Reshaping a minibinder against a DUF3861 protein

The starting design was a 90-residue minibinder that lay along an exposed strand of its target, a DUF3861 domain-containing protein from Xanthomonadaceae. All structures and binding effects described here were computed, not measured.

Target sequence: MASSPHRYRITVTPVENGGLPCQGRCSIEFEQPCVDDWMRVVESNQRLPGLSADERTALVIGARLLDGIARRHPALADDPLVGLREPLAQLLARLEVRPGD

Starting binder sequence: SLKKEVKKVVKEFRKEFKKVMLKSGLFSKVTFSSSVSADSPEMLKELKKLLKKFKKNAKSADEAFKLFNEFGKVMAANGGTLDATLRLKQ

Predicted structure:
């Protein structure tokens, strides 16, 4: 919890704009620490009904990114996660497929 | 040569784009991937026009993004490429 064994570089690259291939691509790049191995998270990605493979991956990685922010900042004065912290924890519990310790 | 002049304009545009993006306070690093294939007086004229427009009008990261895309379209129309990676400032 106090340390994150992984640090990921996340690159967002525009591939289409207005339904057409994007040219002059400006990618945005940032890094985030994470307690989870994303390869394992993606591999453990369950067959969630009604979602594509890309949507499932976005769901599980997105939830992990939000959880990381919530854990690092449990008491923000002007909290952007107000009202979302408990539902997020419940979502993560439902997405957890690894055996316990 | 025309190719040398096109490369010079591309290099200057990259420099000006980097300046605006770093000055925005949003990014700590800007890196580029570019290539120049064809060259023509028309291509050079269009790129110089966009560089001039950029220097005059790009006040924000959003404006700079849009002009970067326009520059990239002219590059692509002439068989070239121009892409950037923007590292968010921590």
């Amino acid at each position: 919890m106090a340390s994150s064994p992984h640090r990921y570089r996340i690159t967002v690259t525009p591939v289409e704009n207005g339904g057409l291939p994007c040219q002059g691509r400006c990618s945005i790049e940032f890094e985030q620490p994470c307690v989870d191995d994303w390869m394992r998270v993606v591999e453990s990605n369950q067959r969630l009904p009604g979602l594509s493979a890309d949507e499932r991956t976005a769901l599980v990685i997105g939830a992990r990114l939000l959880d990381g922010i919530a854990r690092r900042h449990p008491a923000l004065a002007d909290d952007p996660l107000v009202g979302l912290r408990e539902p997020l924890a419940q979502l993560l519990a439902r997405l957890e497929v690894r055996p316990g310790d | 040569s025309l190719k040398k002049e096109v490369k010079k304009v591309v290099k200057e545009f990259r420099k000006e784009f980097k300046k605006v993006m770093l000055k925005s306070g949003l990014f700590s690093k800007v890196t580029f991937s570019s290539s120049v294939s064809a060259d023509s007086p028309e291509m050079l004229k269009e790129l110089k026009k966009l560089l001039k427009k950029f220097k005059k009008n790009a006040k924000s990261a959003d404006e700079a993004f849009k002009l970067f895309n326009e520059f990239g379209k002219v590059m692509a129309a002439n068989g070239g490429t121009l892409d950037a990676t923007l590292r968010l400032k921590q």

The binder's second strand paired with the target's strand from R25 to F30, making backbone hydrogen bonds through A84, L86 and L88. Binder F17, on the first helix, and F65 and F68, on the third, gathered around target C26, while N69 and A76 of the third helix met target Q23 in the adjoining loop. Each design below altered the parent sequence, meaning the best binder up to that point.

Under N69Y+A84H, the interface was predicted to become far weaker. Binder N69 had hydrogen-bonded to the backbone of target Q23, and A84 had paired with target R25 and S27. The variant could not be placed reliably on the target. Either ring may have been too bulky for its site.

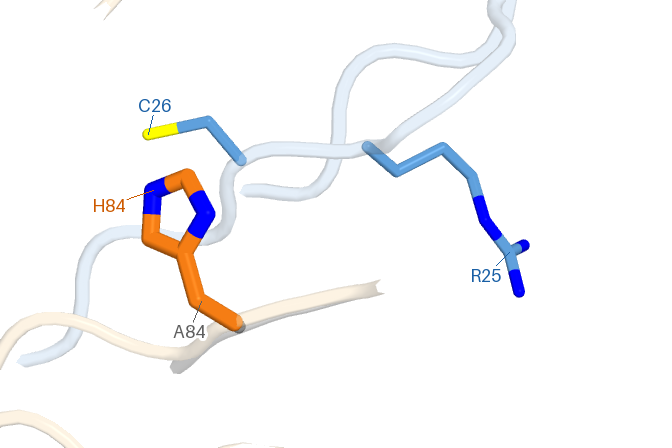
A84H beside target R25 and C26, with the old side chain gray, the new one orange and target residues blue. Dashes in these pictures mark polar contacts in a single prediction; the discussion ignores those that don't recur across predictions.

With R87T+Q90R, predicted affinity decreased relative to the parent sequence. On the binder's strand, R87 had formed salt bridges with target E29 and E31, whereas threonine only grazed E29. The new loop arginine at 90 sat near target R7. Lost attraction and added repulsion were both plausible costs.

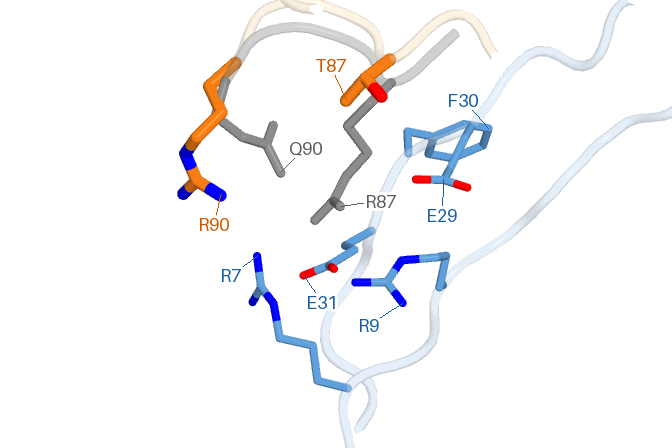
R87T+Q90R with target R7, R9, E29, F30 and E31.

The computed affinity of N69D+L88P came out ahead of the parent sequence. Aspartate kept the hydrogen bond to the backbone of target Q23, added one to G24 and rested against C22. A carboxylate can accept bonds from neighboring backbone amides, which may suit this loop. Proline, having no amide hydrogen, gave up the backbone bond to target E29 but still lay against I28 and F30. Binder L82 also began pairing with target R25. Both changes were carried forward.

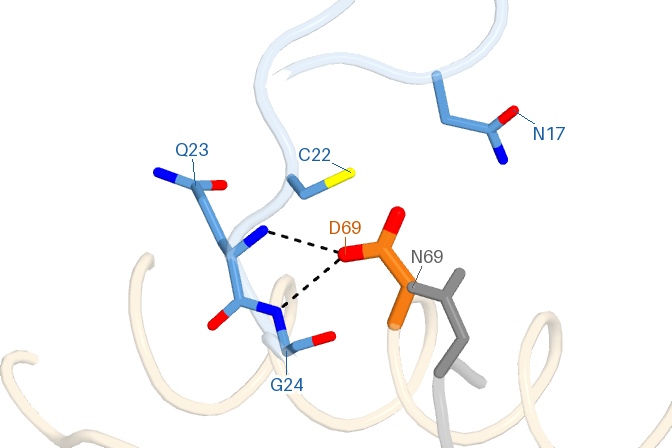
N69D with target N17, C22, Q23 and G24.

When F68Y+A84M was set against the parent sequence, its predicted binding was far inferior. Binder F68 had covered target G24, R25 and C26, and A84 also touched C26. No dependable complex emerged, so crowding by the added hydroxyl or the long methionine could only be suspected.

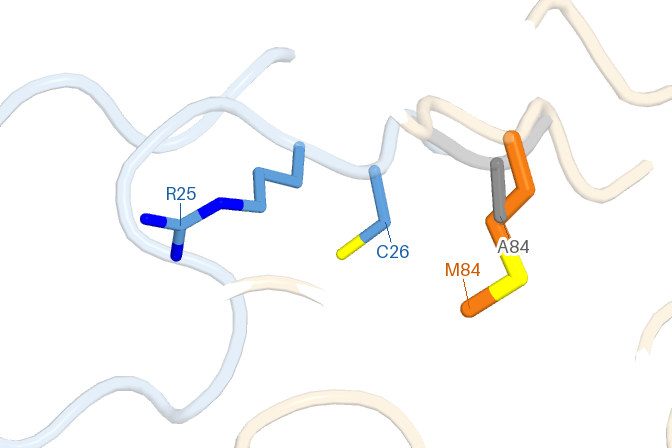
A84M beside target R25 and C26.

A76F+L86V sent predicted binding up. On the binder's third helix, phenylalanine offered target Q23 a broader surface than alanine had. Valine, a branched residue well suited to strands, kept the backbone bonds to target S27 and E29 and touched I28 as well as C26. Binder R87 also regained salt bridges with target E29 and E31. The pair joined the parent sequence.

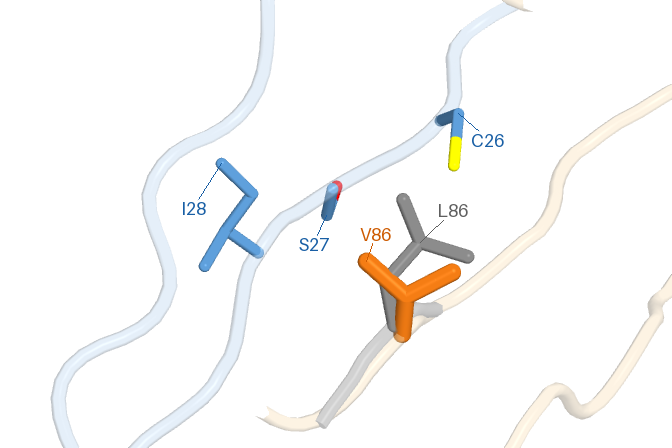
L86V with target C26, S27 and I28.

Under D69V+L82D, the modelled interface became much weaker. Valine could not make the side-chain hydrogen bonds of binder D69, and aspartate put a charge at position 82, where the backbone had paired with target R25. The resulting complex was too uncertain to show which mattered.

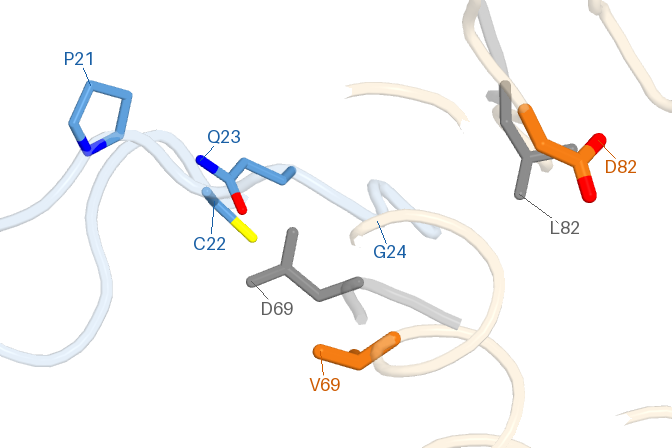
D69V+L82D with the target loop from P21 to G24.

For D69N+V86L, predicted affinity decreased sharply. Both changes restored starting residues. Asparagine merely brushed the target loop that aspartate had gripped, and leucine kept the strand pairing but lost target I28. The bonds from binder K73 to the backbone of target P21 and from binder L82 to target R25 also disappeared, suggesting that this end of the interface had loosened.

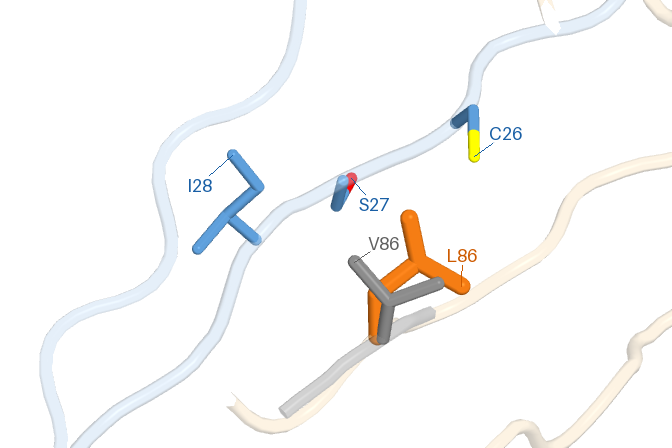
V86L with target C26, S27 and I28.

The predicted affinity of F27Y+F76W came out behind the parent sequence. Binder loop position 27 hardly reached target I28 with either ring, and tryptophan lay against target Q23 as phenylalanine had. The contacts did not explain the decline.

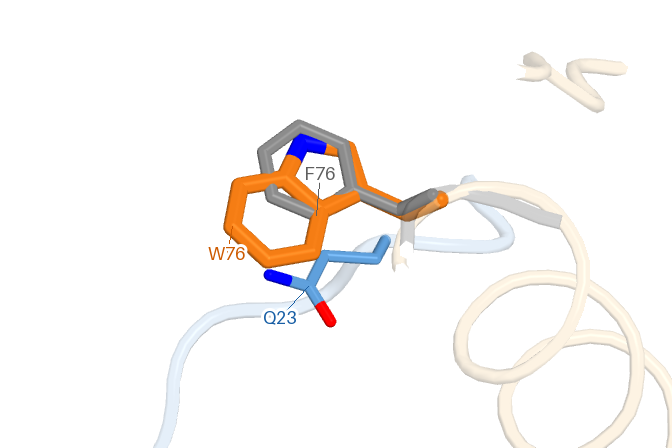
F76W beside target Q23.

G72A+F76D was compared with the parent sequence, and its computed binding was greatly inferior. On the third helix, the new alanine touched target R25, and aspartate traded packing on target Q23 for a salt bridge with R25. Meanwhile binder F68 and D69 lost their hold on target G24, and K73 its bond to P21. The new salt bridge apparently could not repay a disturbed fit between helix and loop.

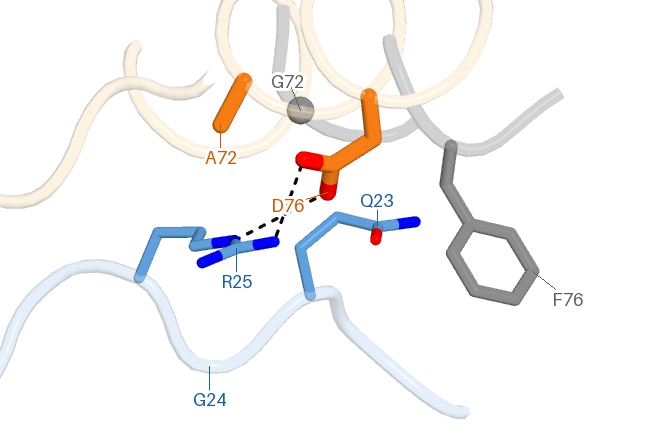
G72A+F76D with target Q23, G24 and R25.

V86T+P88E brought predicted binding far down. Threonine added a hydrogen bond to the backbone of target S27 but no longer packed against C26 or I28. Glutamate restored the backbone bond to target E29 but lost F30, and binder R87 lost its salt bridge with E29. Nonpolar coverage here seemed to be worth more than extra hydrogen bonds.

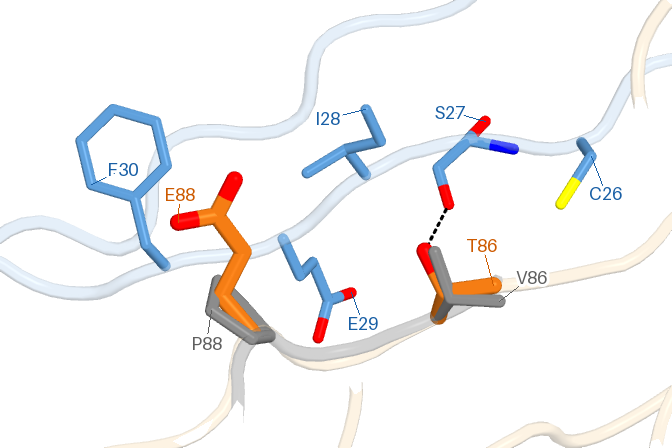
V86T+P88E along the target strand from C26 to F30.

Under D69N+A84S, the interface was expected to weaken. Asparagine held the backbone of target Q23 but let go of C22 and G24, and the bonds made by binder K73 and L82 vanished again. Serine kept all of alanine's contacts, so the visible damage pointed toward position 69, although a cost from the hydroxyl could not be excluded.

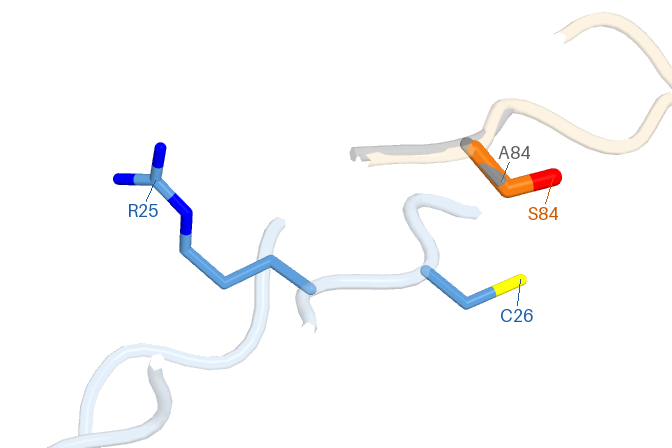
A84S beside target R25 and C26.

With F17N+A84V, computed affinity fell far below that of the parent sequence. Binder F17 and A84 had both touched target C26, and the variant found no trustworthy position on the target. Asparagine may have stripped away nonpolar support, or valine may have overfilled the space beside C26.

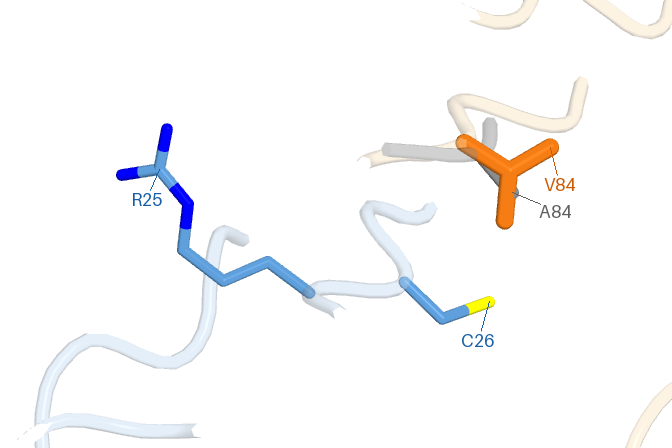
A84V beside target R25 and C26.

The modelled affinity of F65T+R87K came out ahead. The smaller threonine still touched target C26, though binder F68 no longer did. Lysine scarcely reached target E29, giving up arginine's salt bridges with E29 and E31 but also its closeness to the positive target R9. Relief of that repulsion may have helped, yet the contacts offered no clear explanation. Both changes entered the parent sequence.

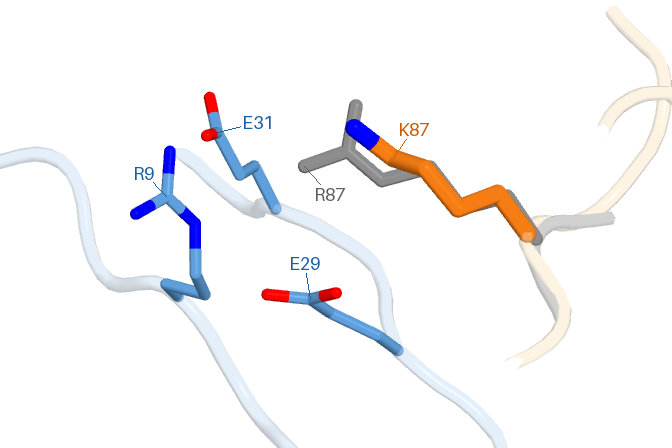
R87K with target R9, E29 and E31.

Set against this parent sequence, D69N+F76M was predicted to bind far worse. Methionine preserved the contact with target Q23, but asparagine only skimmed the target loop, and binder K73 lost its bond to target P21. Every return to asparagine had now removed that bond, suggesting that D69 helped position the helix, or the nearby lysine, against the loop.

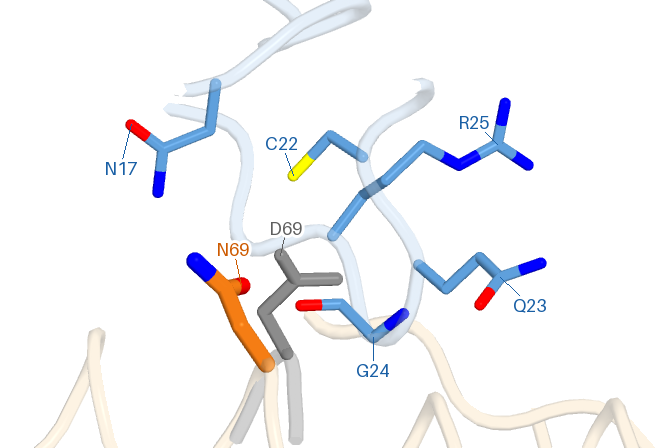
D69N with target N17 and C22 to R25.

A84Q+K87R drove predicted binding steeply down. Glutamine kept the strand pairing and the contact with target C26, while arginine recovered a salt bridge with target E29 and again approached R9. The contacts alone did not account for so large a drop. However, every design that enlarged binder A84 had fared worse, consistent with a tight space, though each carried a second change.

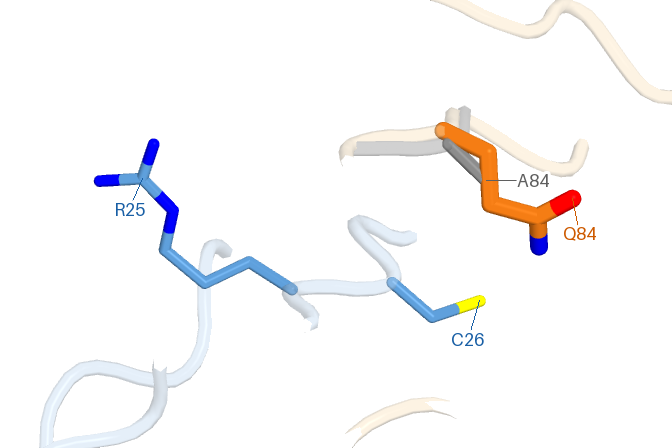
A84Q beside target R25 and C26.

Under D69R+G72Y, the computed interface became far weaker. Arginine reversed the charge of the binder residue that had held the target loop's backbone, and tyrosine put a large ring where glycine had skirted target Q23 and G24. No reliable bound arrangement was obtained, but either change could have pushed the helix away.

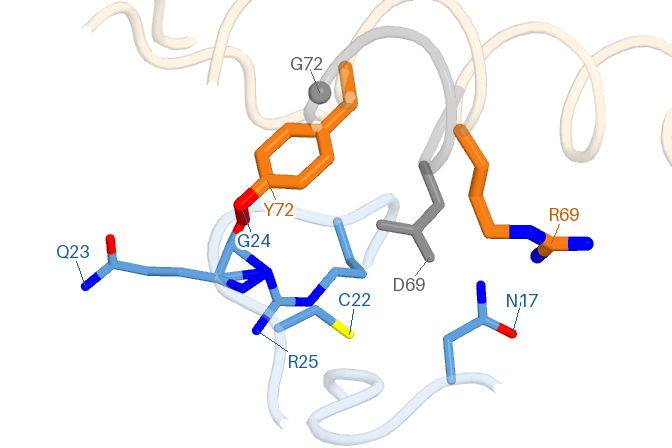
D69R+G72Y with target N17 and C22 to R25.

For D83W+K87R, predicted affinity decreased. On the binder's strand, tryptophan replaced a salt bridge to target R25 with packing against T13 and R25. Arginine bonded to target E29 but again sat near R9, and binder P88 slipped off target I28. The added contacts seemingly did not offset those costs.

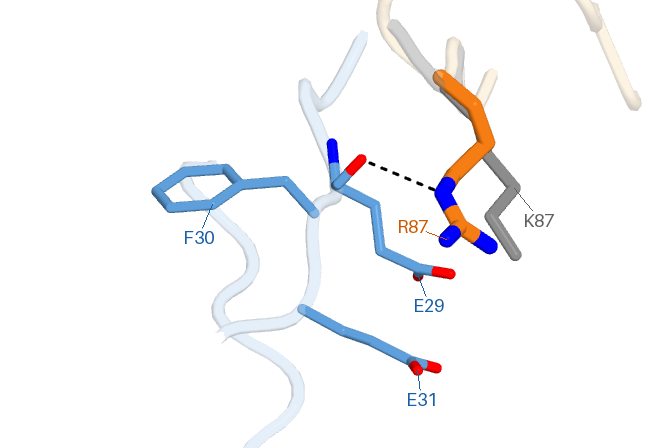
K87R with target E29, F30 and E31.

The predicted affinity of K73T+F76V came out about even with the parent sequence, which was retained. Threonine lost the bond to the backbone of target P21, while valine still packed against target Q23. Neither the lysine's bond nor an aromatic ring at binder position 76 therefore appeared essential.

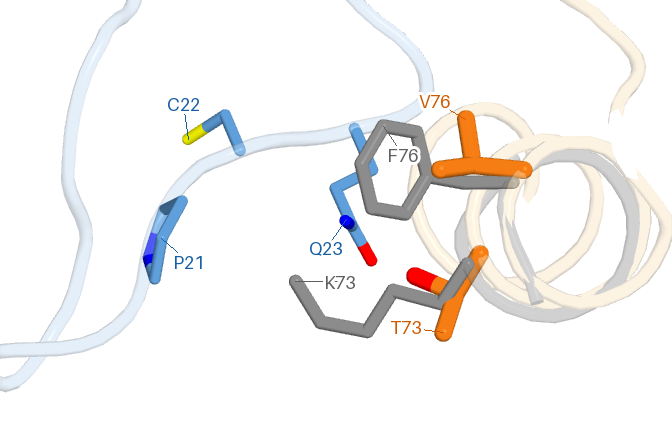
K73T+F76V with target P21, C22 and Q23.

The best design overall carried F65T+N69D+A76F+L86V+R87K+L88P. It was predicted to bind far better than the starting design, and its interface was modelled with confidence.

Final binder sequence: SLKKEVKKVVKEFRKEFKKVMLKSGLFSKVTFSSSVSADSPEMLKELKKLLKKFKKNAKSADEATKLFDEFGKVMFANGGTLDATVKPKQ

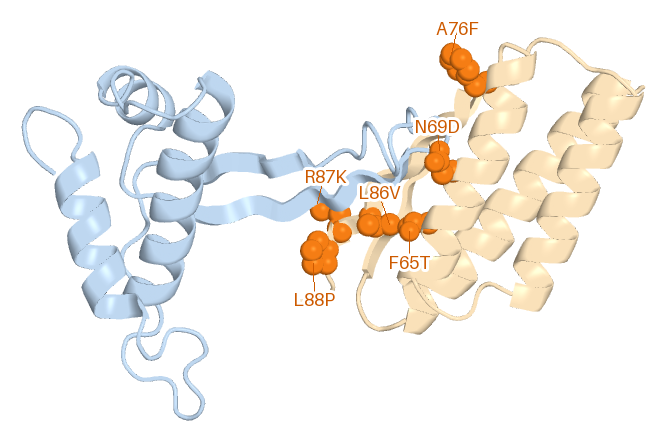
The final complex, with the target pale blue, the binder pale orange and the side chains that differ from the start as orange spheres.

For this target, the predictions favor a binder strand that pairs with target R25, S27 and E29 through positions 82, 84 and 86. They favor a small alanine at binder position 84 and compact nonpolar residues, V86 and P88, over target C26, I28 and F30. Binder F17 and T65 complete the surroundings of target C26, and D83 offers a salt bridge to target R25. At binder position 87, between the target's glutamates and R9, lysine appeared preferable to arginine.

Against the target loop, the predictions favor aspartate at binder position 69 to hold the Q23 and G24 backbone, with F68 and an unobtrusive G72 nearby. Binder position 76 needs a nonpolar side chain on target Q23, and phenylalanine and valine both served. They argue against replacing D69, enlarging position 72 or 84, and trading nonpolar packing at 76, 86 or 88 for polar contacts. Because changes always came in pairs, these preferences are inferences, firmest at positions 69 and 84, where the pattern recurred with different partners.